Designing a minibinder against a MarR-type protein

The target was an HTH marR-type domain-containing protein from Bacillales.

Target sequence: MDDGFLRNCLFFTANRLSRSITRIAEEEFASTGLSPMYGYLILLINGSPGISQKELSEKLSITPSTLTRFMDKLEGKGLAERKVNGKTVQAYPTVKGKELEGTIRQASKRLKESYSEILGFDDGAKLSDEIQAASEQLEKK

Starting binder sequence: PPLSNPEARARAAELGAERRRLLRRLFAIMDQFEAAEANGDPPERIDELADQEWDVREELGRTHARLARVHREAQ

Predicted starting complex, target first:
């Protein structure tokens, strides 16, 4: 039996890619002591002080409850802080979170370089754009 | 301490092995987390696994820093 149908199904191929890229990302982010997700969360907050938790969950494509758990952890570690402003919860940088920014940016750069060397710089960038576009189309429904 | 000899190489090898062990443990916990979500396990189990992941990642950061220092001093 040929199992070629797995290679022709986005469910299997996208999930396989996700596991592969996650492995590389966890290795590169080891220097930060953070998961890639927490690292990018800190970068988003540092780059947009006062960003709402709603916008953070949308940008990271995670549920509001998952984002709240992440923010609870970051705040408990002094890596970010929150303020209630009316009906919104806004996130702000901390000194400790800002001090990690350079290490996080280097890990992100190494991640991009690692997979770009494997896939080809142009091909990797094109794949990333195509995955983003496909995700947006699939999420519209 | 000076790390330009066999002792430096042995220390680097030990830290490298520890880093690989921690990564294997992290990936195993991540697999358990994925399975727990798929099975609809209680929030307490999900939170426990997330805490374990965090702790391993903090240890990885410390181990990475020590390994980087050994490599710099061995040059």

All structures and binding effects described here were computed from modelled interfaces, not measured.

The first mutant carried F33W in the binder's first helix and A50G in its second, where neither original residue had a steady contact with the target. Predicted binding was essentially unchanged. The new residues found no steady partner either, which probably explains why such different sizes were tolerated. The starting sequence remained the working design.

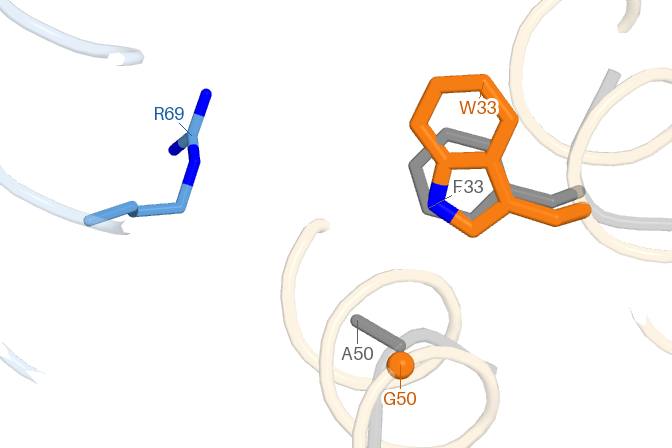
F33W and A50G are shown with target R69, with old side chains in gray, new ones in orange and the target residue in blue. Here and below, any dashes link polar atoms that lie close in one sampled model; the discussion ignores those that don't recur across predictions.

D47W and L60M came next, both in the second helix. D47 had no lasting contact, while L60 rested against target A30. This mutant came out far behind in the prediction and was dropped. Neither new side chain could be placed reliably, so the contacts did not reveal which replacement was responsible.

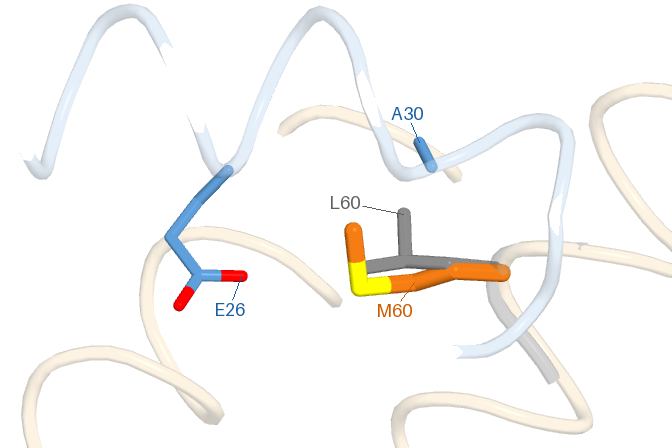
L60M is shown with target E26 and A30.

E58H and G61H changed two more second-helix residues. E58 had formed a salt bridge with target K77, and the backbone of G61 had hydrogen-bonded to that of target A30. The pair was predicted to weaken binding and was not kept. The new geometry was uncertain, but histidine is usually neutral and would replace a salt bridge poorly, and any side chain at position 61 might obstruct the close approach that glycine allows.

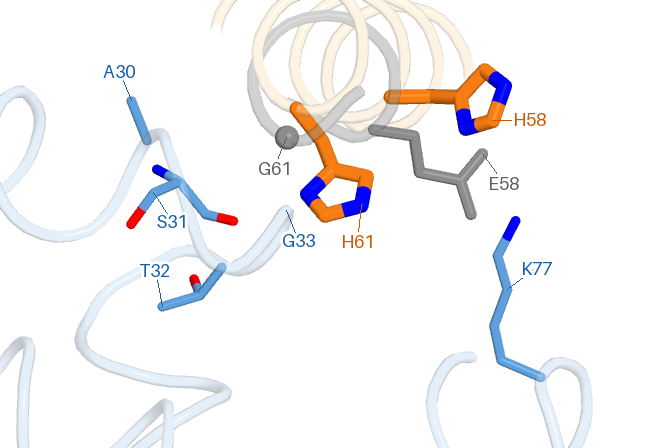
G61H and E58H are shown with target A30, S31, T32, G33 and K77.

Another mutant combined R19H with G61N. R19, in the first helix, had hydrogen-bonded to the backbone of target E27, and G61 to that of target A30. The predicted effect was negative, and the working design stood. No dependable arrangement emerged. Crowding at position 61 would fit both mutants that lost the glycine, although the shorter reach of H19 could also have mattered.

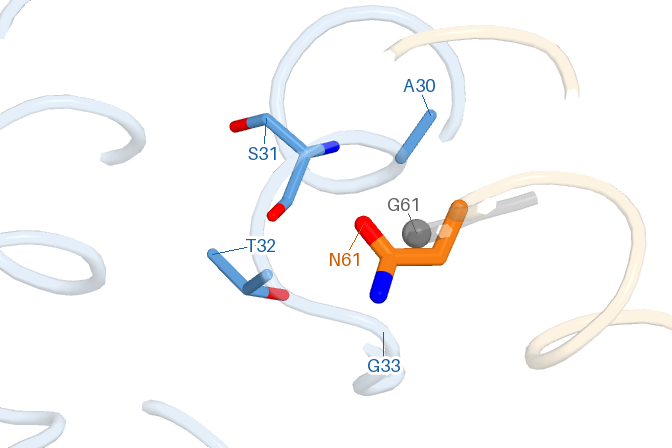
G61N is shown with target A30, S31, T32 and G33.

D47S and E58Y replaced an aspartate with no steady partner and the glutamate that paired with target K77. The mutant was expected to be a weaker binder and was set aside. Its contacts were unresolved. Losing negative charge near target K77 was one possible cause, but E58 was never replaced alone.

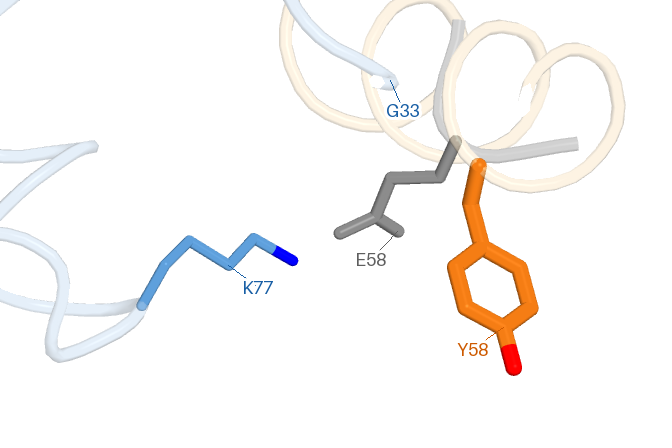
E58Y is shown with target G33 and K77.

In the first helix, F27Y was paired with M30N. F27 had lain against target R23 and E26, and M30 against target E26. Predicted binding fell sharply, and neither replacement was kept. With no trustworthy placement of the new residues, the cause remained open, though short, polar asparagine would be a poor substitute for methionine's long nonpolar chain.

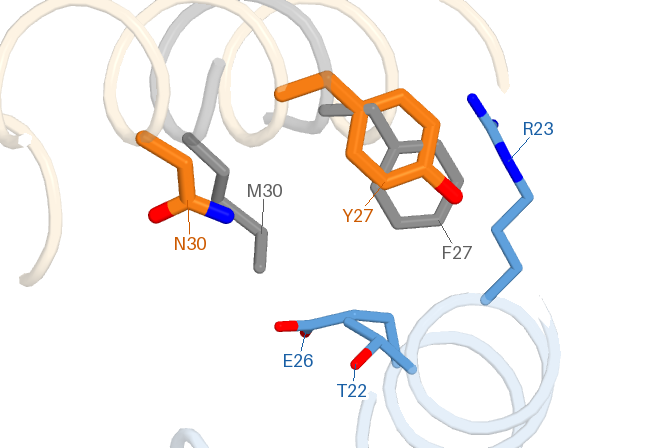
F27Y and M30N are shown with target T22, R23 and E26.

M30T then changed only the methionine that leaned on target E26. It was predicted to weaken binding greatly, so M30 stayed. The threonine's contacts could not be established, but this single replacement showed that the position was sensitive. Threonine may have been too short, too polar or too unfavorable in a helix.

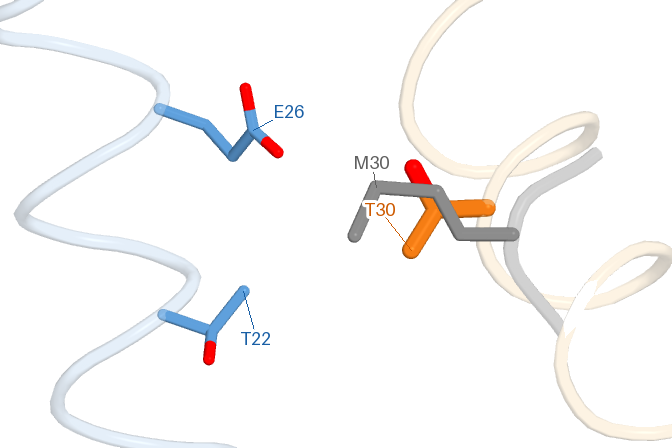
M30T is shown with target T22 and E26.

L23N put a polar amide in place of the first-helix leucine that touched target E27. The prediction came out about level, leaving the working design unchanged. N23 made no steady contact and the salt bridge from binder E58 to target K77 disappeared, while binder H64 gained contact with target A30. Either the lost contacts contributed little or the gain offset them.

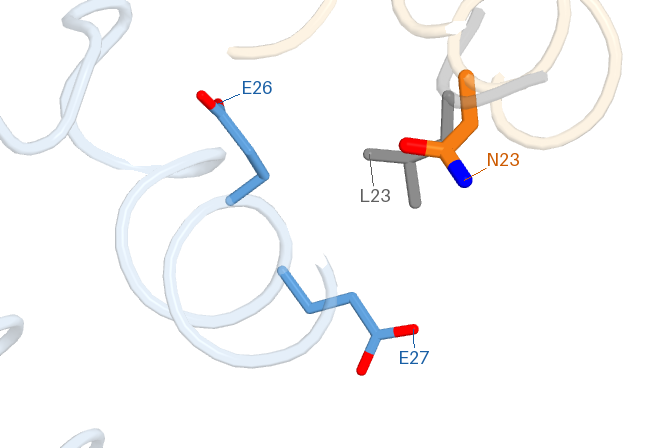
L23N is shown with target E26 and E27.

M30V returned to the methionine beside target E26, this time with a nonpolar replacement. The mutant was expected to be a much weaker binder and was discarded. Its geometry was uncertain, but nonpolar character alone was evidently insufficient. Valine and threonine are both short and branch next to the backbone, so methionine's reach, flexibility or compatibility with a helix probably mattered.

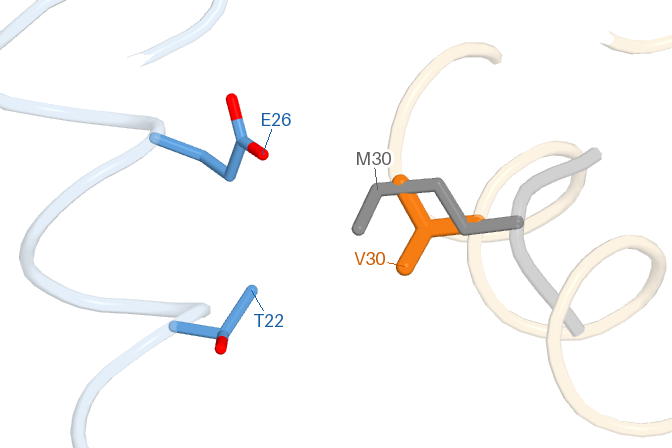
M30V is shown with target T22 and E26.

F27Y was next combined with R57H. F27 had contacted target R23 and E26, while R57, in the second helix, had formed a salt bridge with target E26 and rested on target L34 and S35. The pair came out ahead in the prediction and became the working design. Y27 kept the same partners, and H57 hydrogen-bonded to target E26 while fitting against all three of arginine's former partners. Elsewhere, binder M30 reached target T22, binder I46 met target R69, and binder E53 came near the like charge of target E26. Binder L23 lost target E27, and binder E58 lost its salt bridge. The compact histidine may have let the helices settle differently, but the credit could not be divided between the replacements.

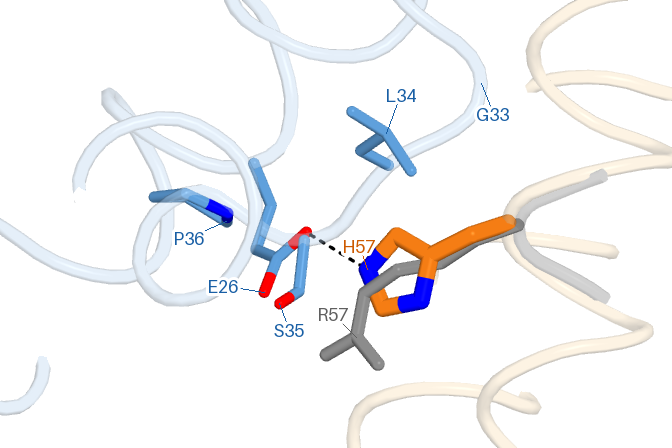
R57H is shown with target E26, G33, L34, S35 and P36.

L23F enlarged the first-helix leucine, which now lay against target E26. The replacement was predicted to strengthen binding and was carried forward. F23 covered both target E26 and E27, although binder Y27 lost its contact with E26. Glutamate has a nonpolar stem beneath its charged tip, and a broad ring probably covered these neighboring stems better than leucine or asparagine could.

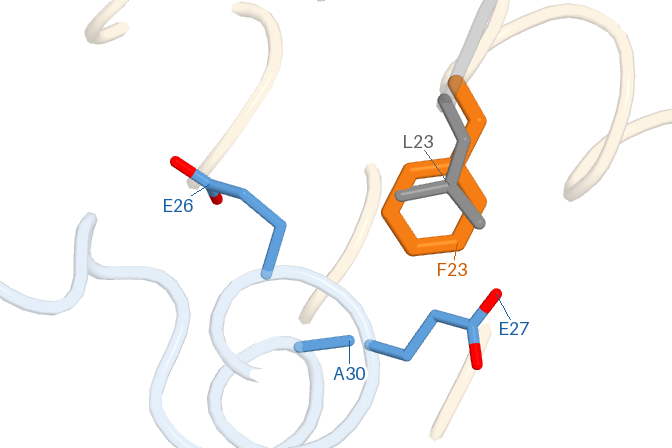
L23F is shown with target E26, E27 and A30.

The following mutant carried Y27F and H71Y. Y27 had rested on target R23, while H71, in the second helix, had no steady partner. It came out behind in the prediction, so both replacements were dropped. F27 touched target R23 and E26, and Y71 stayed unengaged, so the contacts did not explain the decline.

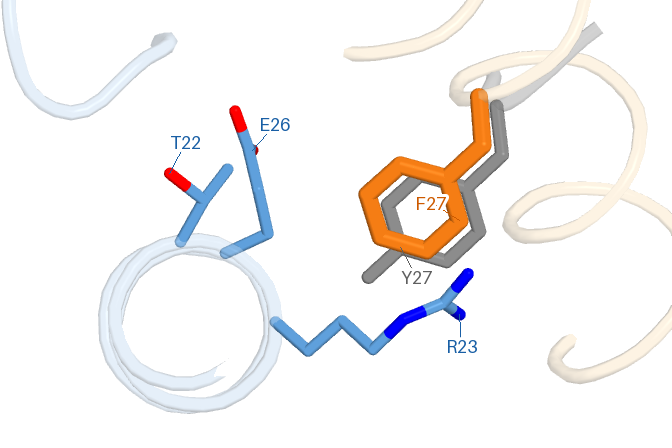
Y27F is shown with target T22, R23 and E26.

F33Y and A50M changed one residue in each helix, both of which only grazed target R69. The predicted effect was positive, and the mutant became the working design. Y33 had no steady contact, but M50 lay against target R69 and F70, and binder D47 gained a salt bridge with target R69. Methionine plausibly filled space that alanine and glycine could not reach, although A50M was not tested alone.

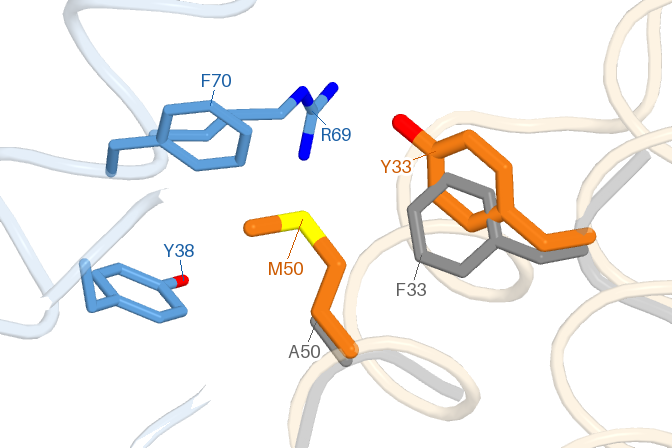
A50M and F33Y are shown with target Y38, R69 and F70.

R66Q and R69Q neutralized two arginines in the binder's second helix, neither in steady contact with the target. Predicted binding stayed about the same, and the arginines were retained. The glutamines were equally unengaged. The backbone hydrogen bond from binder G61 to target A30 was lost, suggesting that this bond was not itself essential.

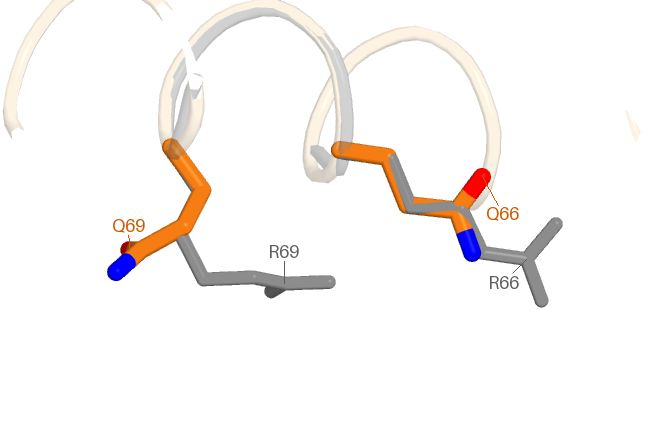
Binder replacements R66Q and R69Q are shown, with no target residue close enough to draw.

N5D added a negative charge at a binder loop position with no regular target contact. The predicted effect was neutral, and the replacement was not adopted. D5 also lacked a partner, and a new salt bridge from binder R19 to target E27 brought no evident benefit.

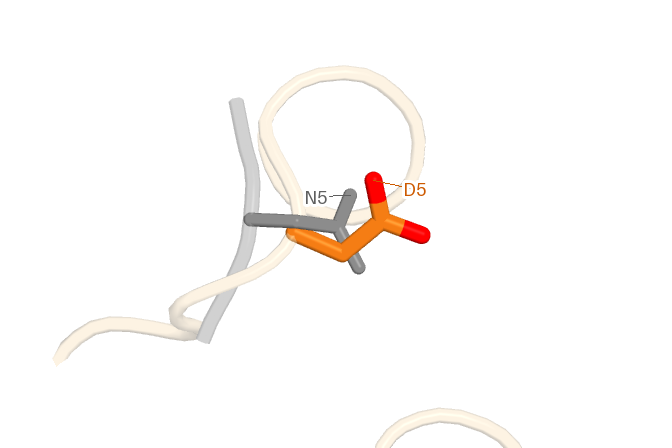
N5D is shown, with no target residue near enough to include.

F23I replaced the ring spanning target E26 and E27 with a branched aliphatic side chain. The predicted effect was strongly negative, so F23 stayed. I23 touched only target E27, and binder M30 lost target E26. New hydrogen bonds from binder Y27 to target E27 and from binder H57 to the backbone of target L34 did not compensate, nor did contact between binder L60 and target A30. Covering target E26 seemed to matter more than these additions.

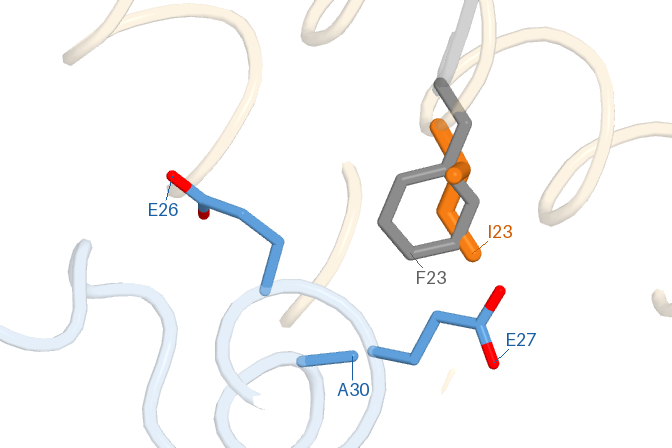
F23I is shown with target E26, E27 and A30.

E59A trimmed a second-helix glutamate that had no steady target partner. The mutant was expected to bind about as well as the working design, which was retained. Alanine made no lasting contact either, consistent with a position outside the interface.

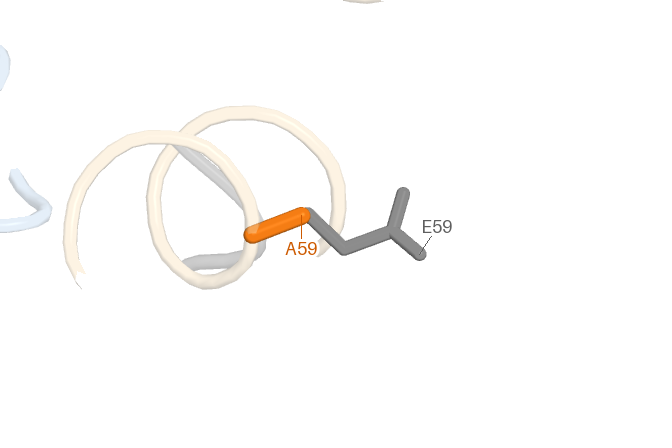
E59A is shown, with no target residue close enough to appear.

F23L and D47N altered the ring lying on target E26 and E27 and the aspartate paired with target R69. Together they were predicted to weaken binding and were not kept. L23 only brushed the two glutamates, and neutral N47 scarcely reached the arginine. The earlier gain from L23F alone suggested that losing the ring contributed, and losing the salt bridge may have added to the cost.

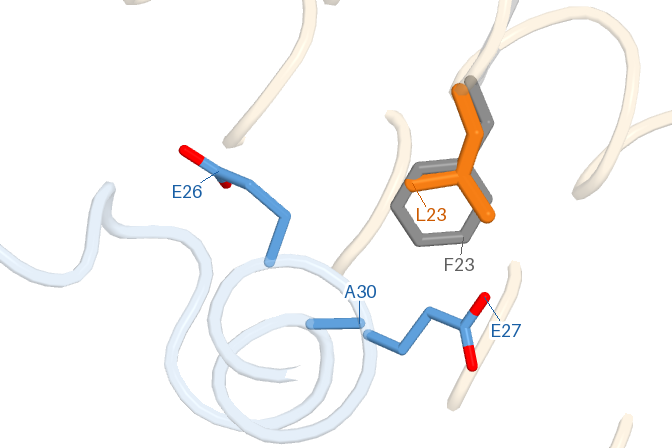
F23L is shown with target E26, E27 and A30.

The best design overall carried L23F, F27Y, F33Y, A50M and R57H. It came out far ahead of the starting binder in the prediction, with a confidently modelled interface.

Final binder sequence: PPLSNPEARARAAELGAERRRLFRRLYAIMDQYEAAEANGDPPERIDELMDQEWDVHEELGRTHARLARVHREAQ

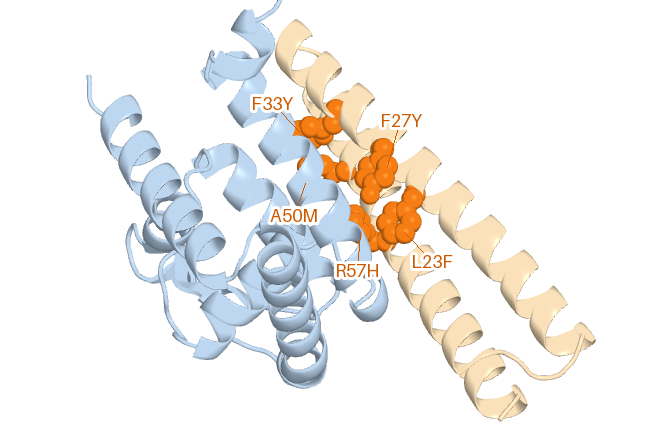
The whole final complex is shown with the target in pale blue, the binder in pale orange and the side chains that differ from the start as orange spheres.

The predictions favored covering the target's T22, R23, E26 and E27 with large, mostly nonpolar side chains from the binder's first helix: F23, L26, Y27 and M30. Single replacements gave the clearest support for an aromatic ring at position 23 and for long, flexible methionine at position 30.

On the second helix, the favored design placed H57 against target E26, L34 and S35, M50 against target R69 and F70, and I46 and acidic D47 beside target R69. The evidence for positions 47, 50 and 57 came only from paired replacements. Binder W54 lay among target L34, Y38, K73, L74, K77 and L79, binder D51 paired with target K73, and binder H64 touched target S31, but their importance was untested.

The predictions argued against short or branched side chains at binder position 30, against trading the ring at 23 for leucine or isoleucine, and, less certainly, against replacing glycine at 61. Changes at the unengaged positions 5, 59, 66 and 69 made little difference. Despite the target's charged surface, what the predictions favored most clearly was side chains long or broad enough to lie closely against it.